Designing a nanobody against a bacterial nuclear transport factor 2 family protein

The nanobody covers a largely nonpolar surface of this protein, where helices meet strand residues and neighbouring loops. Every structure and binding outcome here is a computer prediction, with nothing measured.

Target sequence: MKRKQDQTHTKKKMKVIENYKMAIENSDENLLKEVFASQVRVEVPAGPSVDHPASTASYILSQVAKTAPGIRCDLTADAGNNWFFLCFEGELESQKLQAIDQVHLNNDGKIDHIIIYMRPIPVAQKFAEVIMQRLQPAR

Starting nanobody: QVQLVESGGALVQPGGSLRLSCAASGFSISFFEMRWYRQAPGKEREWVAGMEPDTGKTSYEDSVKGRFTISRDDARNTVYLQMNSLKPEDTAVYYCNVSFFADYWGQGTQVTVSS

Predicted starting complex, target first:
């Protein structure tokens, strides 16, 4: 670490990443809204990159642990340039699944880009069907 | 179950018009980018048009721009492709597509443009 100010910025970034982790694990939509930028680019395993408002992105991501209950992140890595990797493990219908969320923080310390990787392919496909069925428009 | 069912394909003369429909079930189309692709005999499947979620912003492959219009009806959970000024090179099987954590395709509907 170069300076006290650099350590303070690193600590604040790690707090945002920890909040993201806890929000995913606990289906906490409001905490996701707090850590998201006003627009979040989301890349998913088979779909195109989509720019979502924070409200939509937080709703979608809050459904992850409802789809794979007990999903947990036990490994986080700082990749530099405000990129972080969070490695999640969980189950769907008694089948193991693994995911990586590649997450970027903008200059305001908000999440503005998320790239999701998931394996193995058959479980990821089942995950996709369940989470797509869960997503409902607001009335 | 996620399903896409295309309809509206027909034989039409050059210069004619067709409207294709894609009825979706098992998910709400408003959350996802909905896309049309086509595949001519002996060729690879190619992207034709797309509609973003949220904004409804549309995009088109250059050869169909100005002639084709993608639209949607959220209440009927249906996506449309209005095809005008049809040309023989538009002859193909047309597919509706949604992709997210997985990739989903309909069975396709045949459009034939022949004089």
């Amino acid at each position: 670490m170069k300076r006290k100010q650099d350590q303070t910025h690193t600590k604040k970034k790690m707090k945002v990443i920890e909040n993201y982790k806890m929000a995913i694990e606990n289906s906490d939509e409001n905490l996701l809204k707090e850590v998201f930028a006003s627009q979040v680019r989301v890349e998913v395993p088979a779909g195109p990159s989509v720019d979502h408002p924070a409200s939509t992105a937080s709703y979608i991501l809050s459904q992850v642990a409802k789809t794979a209950p007990g999903i947990r992140c036990d490994l986080t890595a700082d990749a530099g340039n405000n990129w972080f990797f969070l490695c999640f493990e969980g189950e769907l219908e008694s089948q193991k699944l693994q995911a990586i969320d590649q997450v970027h923080l903008n200059n305001d310390g908000k999440i503005d880009h998320i790239i999701i990787y998931m394996r193995p392919i058959p479980v990821a496909q089942k995950f996709a069907e369940v989470i797509m069925q869960r997503l409902q428009p607001a009335r | 179950q996620v399903q896409l069912v295309e309809s509206g394909g027909a034989l039409v003369q050059p210069g004619g018009s067709l409207r294709l429909s894609c009825a979706a079930s098992g998910f709400s189309i408003s959350f996802f980018e909905m896309r049309w692709y086509r595949q001519a005999p002996g060729k690879e499947r190619e992207w034709v048009a797309g509609m973003e979620p949220d904004t409804g912003k549309t995009s088109y492959e250059d050869s169909v721009k100005g002639r084709f219009t993608i639209s949607r009806d959220d209440a009927r959970n249906t996506v449309y492709l209005q095809m005008n000024s049809l040309k023989p090179e538009d002859t193909a099987v047309y597919y509706c597509n949604v992709s997210f954590f997985a990739d989903y395709w309909g069975q396709g509907t045949q459009v034939t443009v022949s004089s």

Numbering runs sequentially along each chain, without an antibody scheme. Replacements are always in the binder, and each trial is compared with the parent, the best design so far.

Trial 1. Problem: Is the predicted effect of P53->Y in CDR2 on affinity positive, negative or null? Solution: Positive. Proline lies against target V50, whereas tyrosine packs on target H52 and T56 and hydrogen-bonds to T56. A long ring with a hydroxyl seems to suit this polar patch. The variant becomes the parent.

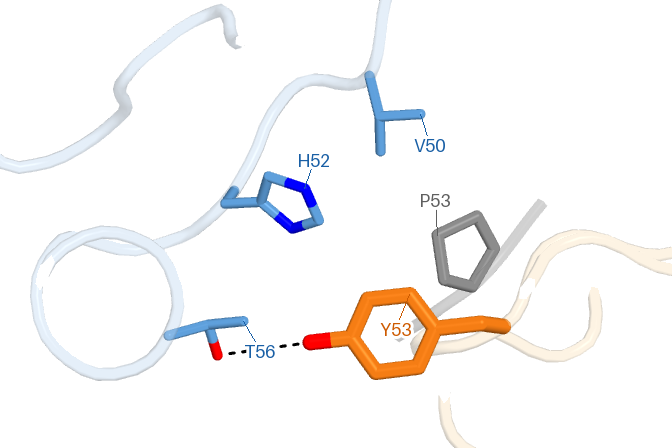
P53->Y near target V50, H52 and T56, with the old side chain gray, the new one orange and target residues blue. Each close-up shows one of several predicted models, with close polar atoms joined by dashes; the description keeps to bonds found in a majority of the models.

Trial 2. Problem: Explain whether Y53->V in CDR2 gains or loses predicted affinity. Solution: It loses predicted affinity. Valine only grazes target V50, giving up the packing on target H52 and T56 and the hydrogen bond. Like proline, it is probably too short to reach them. Y53 stays.

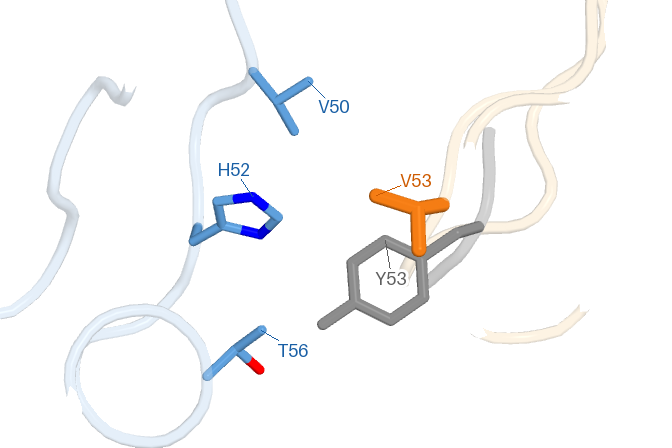
Y53->V near target V50, H52 and T56.

Trial 3. Problem: Is the CDR3 variant D103->E predicted to be a stronger binder? Solution: Yes, the model finds it stronger. Glutamate keeps the charge and adds length, but both residues merely brush target A46, so the contacts leave the gain unexplained. E103 is carried forward.

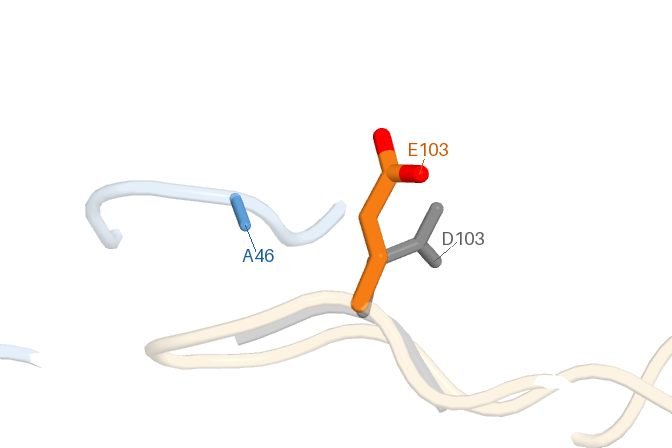
D103->E beside target A46.

Trial 4. Problem: In what direction, if any, would F100->H in CDR3 move predicted binding? Solution: Sharply downward. Phenylalanine packs on target V44, I131, M132 and L135, and its backbone hydrogen-bonds to target A46 and G47. Histidine abandons these for target V50 and H52, hydrogen-bonding to the latter. The polar ring apparently suits the greasy site poorly, and F100 stays.

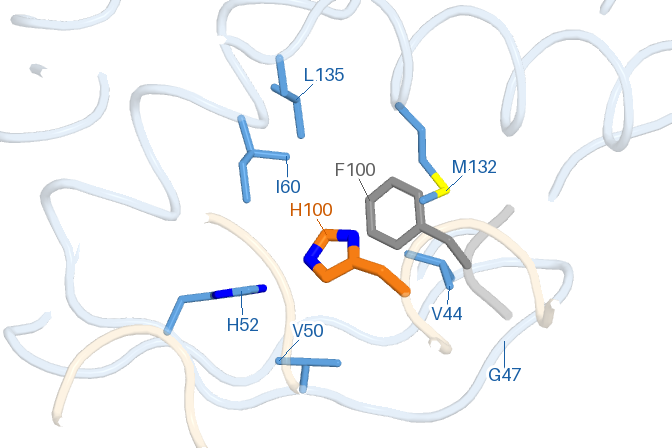
F100->H among target V44, V50, H52, M132 and L135.

Trial 5. Problem: Does A102->F in CDR3 have a positive, negative or null effect on computed affinity? Solution: Essentially null. Alanine hardly meets the target, while phenylalanine packs on target A46, A124, Q125 and A128. Binder Y53 loses its hold on target H52, however, and binder R35 leaves target P48, perhaps offsetting the gain. The parent is unchanged.

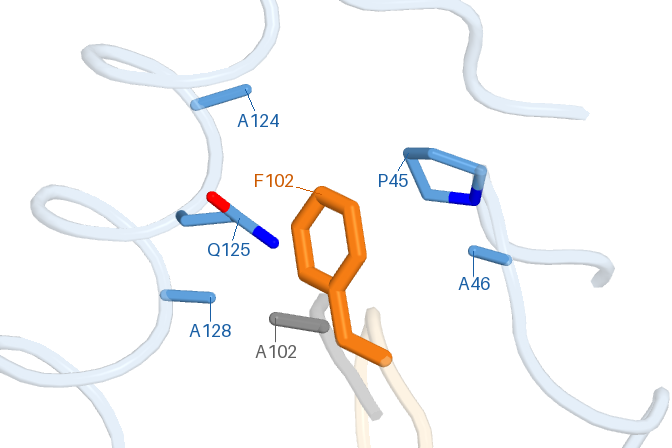
A102->F beside target A46, A124, Q125 and A128.

Trial 6. Problem: Explain whether F101->L in CDR3 is expected to gain or lose affinity. Solution: A large loss is expected. Leucine keeps target V44, P45, M118, F127 and A128 but no longer reaches V64, I116 or I131. In this parent, the smaller side chain probably underfills the hydrophobic pocket. F101 is retained.

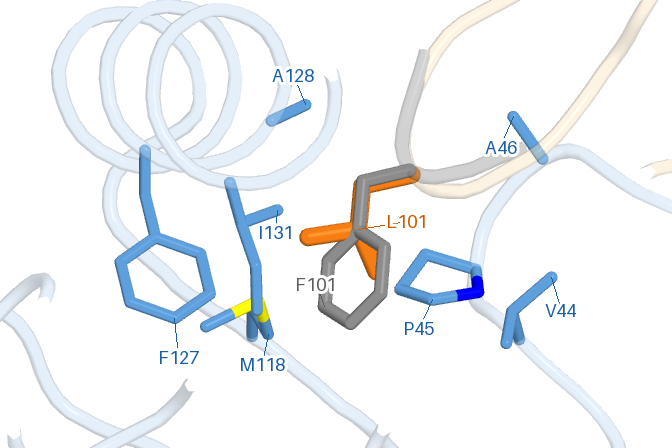
F101->L among target V44, P45, M118, F127 and I131.

Trial 7. Problem: Does S28->N in CDR1 make a stronger binder in the model? Solution: No, it is predicted to bind about as well. Serine skims the target's L135–P137 loop, while asparagine hydrogen-bonds to Q136 and packs on P137. A bond at this edge may do little more than replace one to water. The parent stands.

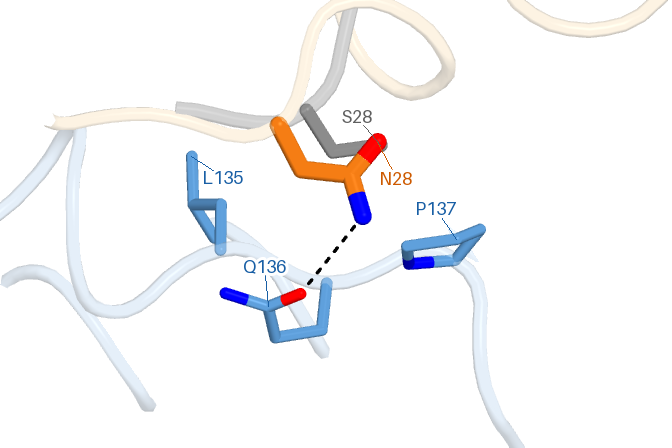
S28->N beside target L135, Q136 and P137.

Trial 8. Problem: Which way, if any, would F32->M + R35->N + S99->G + F100->P, in CDR1 and CDR3, move predicted binding? Solution: Far downward, and the model cannot place the variant reliably. In the parent, F32 and F100 both cover target M132 and L135, R35 rests on target P48, and S99 lies nearby. Removing both rings and putting glycine and proline into CDR3 could disrupt packing and loop shape, but no replacement can be singled out. None is kept.

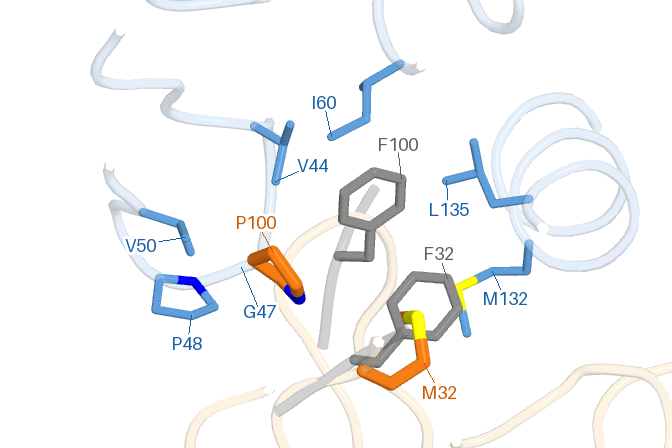
F100->P and F32->M, overlaid on the parent's pose, near target V44, G47, M132 and L135.

Trial 9. Problem: Is the predicted effect of S28->N + D54->E + F101->L + A102->F, spanning all three CDRs, positive, negative or null? Solution: Positive. Binder F102 spreads over target P45, I121, A124, Q125 and A128, while binder L101 keeps target V44, P45, F127 and A128. Both backbones hydrogen-bond to target A46, which binder F100 releases. Binder E54 packs on target P53 and hydrogen-bonds to target T56, where aspartate only grazed target D51. Binder N28 makes little contact.

Leucine may be adequate once a neighbouring ring shares the packing. D54->E is never tried alone, though, so the credit belongs to the combination, which becomes the parent.

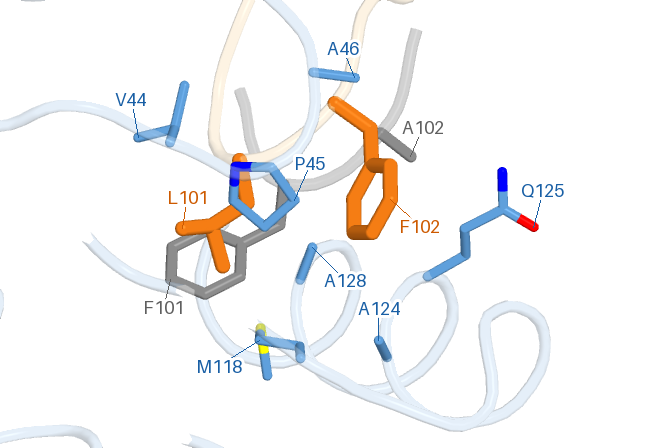
F101->L and A102->F among target V44, P45, A46, A124, Q125 and A128.

Trial 10. Problem: Explain whether G26->W + F31->V + F100->A + F102->D, in CDR1 and CDR3, gains or loses modelled affinity. Solution: Modelled affinity falls steeply, and no trustworthy pose emerges. The set removes rings from target Y59 and I60, from I131 and M132, and from I121 and A124. It also adds bulk where binder G26 skims target E129, M132 and Q133. Lost nonpolar packing is a plausible cause, although the individual effects cannot be separated. The parent remains.

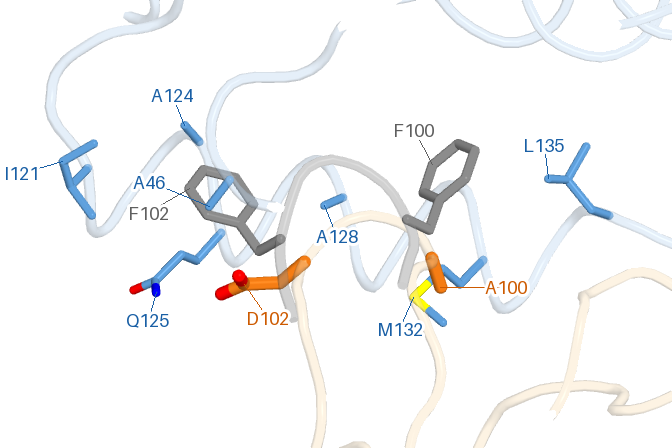
F102->D and F100->A, overlaid on the parent's pose, near target I121, A124, A128, M132 and L135.

Trial 11. Problem: Is the CDR3 variant L101->Q expected to bind more strongly? Solution: No, it is predicted to be much weaker. Glutamine retains target V44, P45 and A128 and the backbone bond to A46, but loses F127. Burying a polar amide in this oily pocket is likely costly. L101 stays.

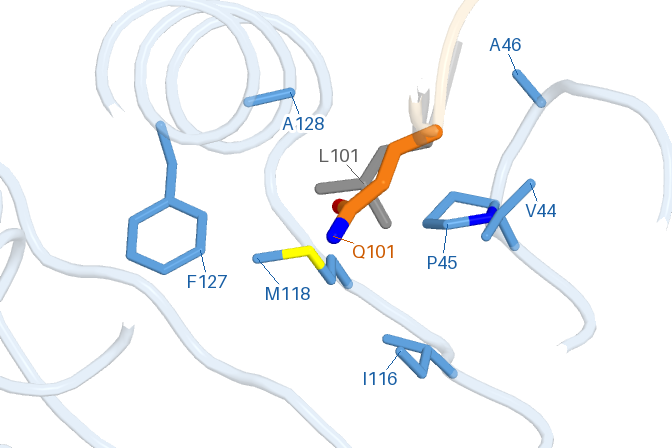
L101->Q among target V44, P45, A46, F127 and A128.

Trial 12. Problem: In what direction, if any, would E54->D + T58->P + L101->F + E103->Q, in CDR2 and CDR3, shift computed binding? Solution: Downward. Binder D54 loses target P53 and T56, and binder position 58 has no lasting contact either way. Binder F101 gains target I116 and M118 but loses F127. The backbone bond to target A46 passes from binder F102 to Q103. The shorter acid may contribute, but the cause is not isolated, and the set is dropped.

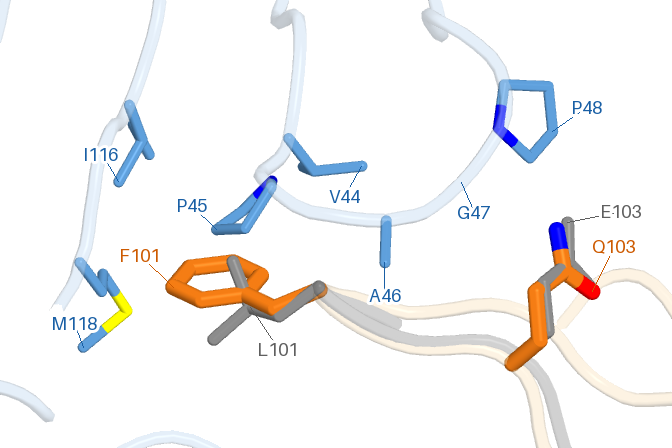
L101->F and E103->Q near target P45, A46, G47, I116 and M118.

Trial 13. Problem: Is the modelled effect of L101->I in CDR3 on affinity positive, negative or null? Solution: Negative. Isoleucine keeps target P45 and A128 but misses V44 and F127, and binder F102 loses its backbone bond to target A46. Branching next to the backbone seems to fit less well, despite the equal size. Leucine is kept.

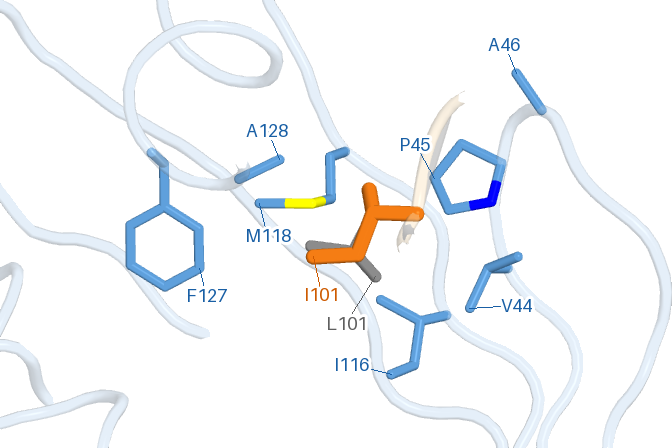
L101->I among target V44, P45, A46, F127 and A128.

Trial 14. Problem: Explain whether F102->V in CDR3 gains or loses predicted affinity. Solution: The predicted loss is large. Valine packs only on target Q125, giving up P45, I121, A124, A128 and the backbone bond to A46. The ring makes little difference beside binder F101 in trial 5, so its importance here may depend on having the smaller L101 next door. F102 stays.

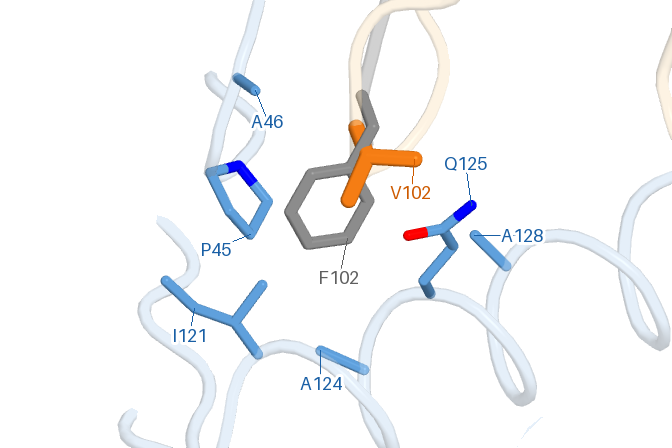
F102->V near target P45, A46, I121, A124, Q125 and A128.

Trial 15. Problem: Does F31->Y in CDR1 give a stronger predicted binder? Solution: No, the prediction is weaker. Tyrosine keeps target L135 and P137 but loses Y59, I60 and Q136. Its hydroxyl finds no hydrogen-bond partner on the target and may push the ring out of place. F31 is retained.

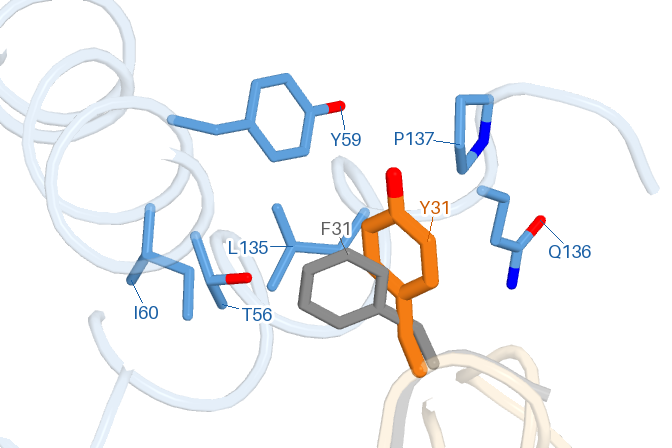
F31->Y near target Y59, I60, L135, Q136 and P137.

The best design comes from trial 9 and carries S28->N + P53->Y + D54->E + F101->L + A102->F + D103->E. Its interface is modelled with confidence, and it is predicted to bind far better than the start.

Final nanobody: QVQLVESGGALVQPGGSLRLSCAASGFNISFFEMRWYRQAPGKEREWVAGMEYETGKTSYEDSVKGRFTISRDDARNTVYLQMNSLKPEDTAVYYCNVSFLFEYWGQGTQVTVSS

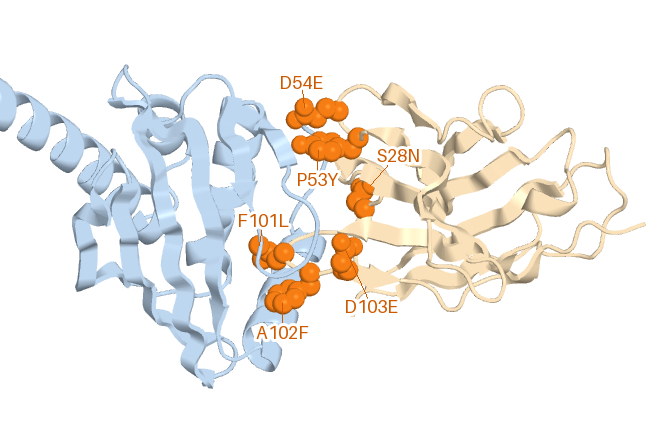
The final complex, with the target pale blue, the binder pale orange and side chains that differ from the start as orange spheres.

The predictions favor a hydrophobic CDR3 core, with its backbone hydrogen-bonded to target A46. Binder F100 covers target I131, M132 and L135. Binder L101 sits against target V44, P45 and F127, and appears to need binder F102 alongside it on the target's I121–A128 helix.

Around this core, they favor phenylalanine at binder 31, between target I60 and P137, and tyrosine at binder 53, reaching target T56. Glutamate is preferred to aspartate at binder 103, and appears at 54 in the best combination.

They disfavor histidine at binder 100, glutamine or isoleucine at 101, valine at 53 or 102, and tyrosine at 31. Nearby replacements are best judged together, since a side chain's predicted value can change with its neighbours.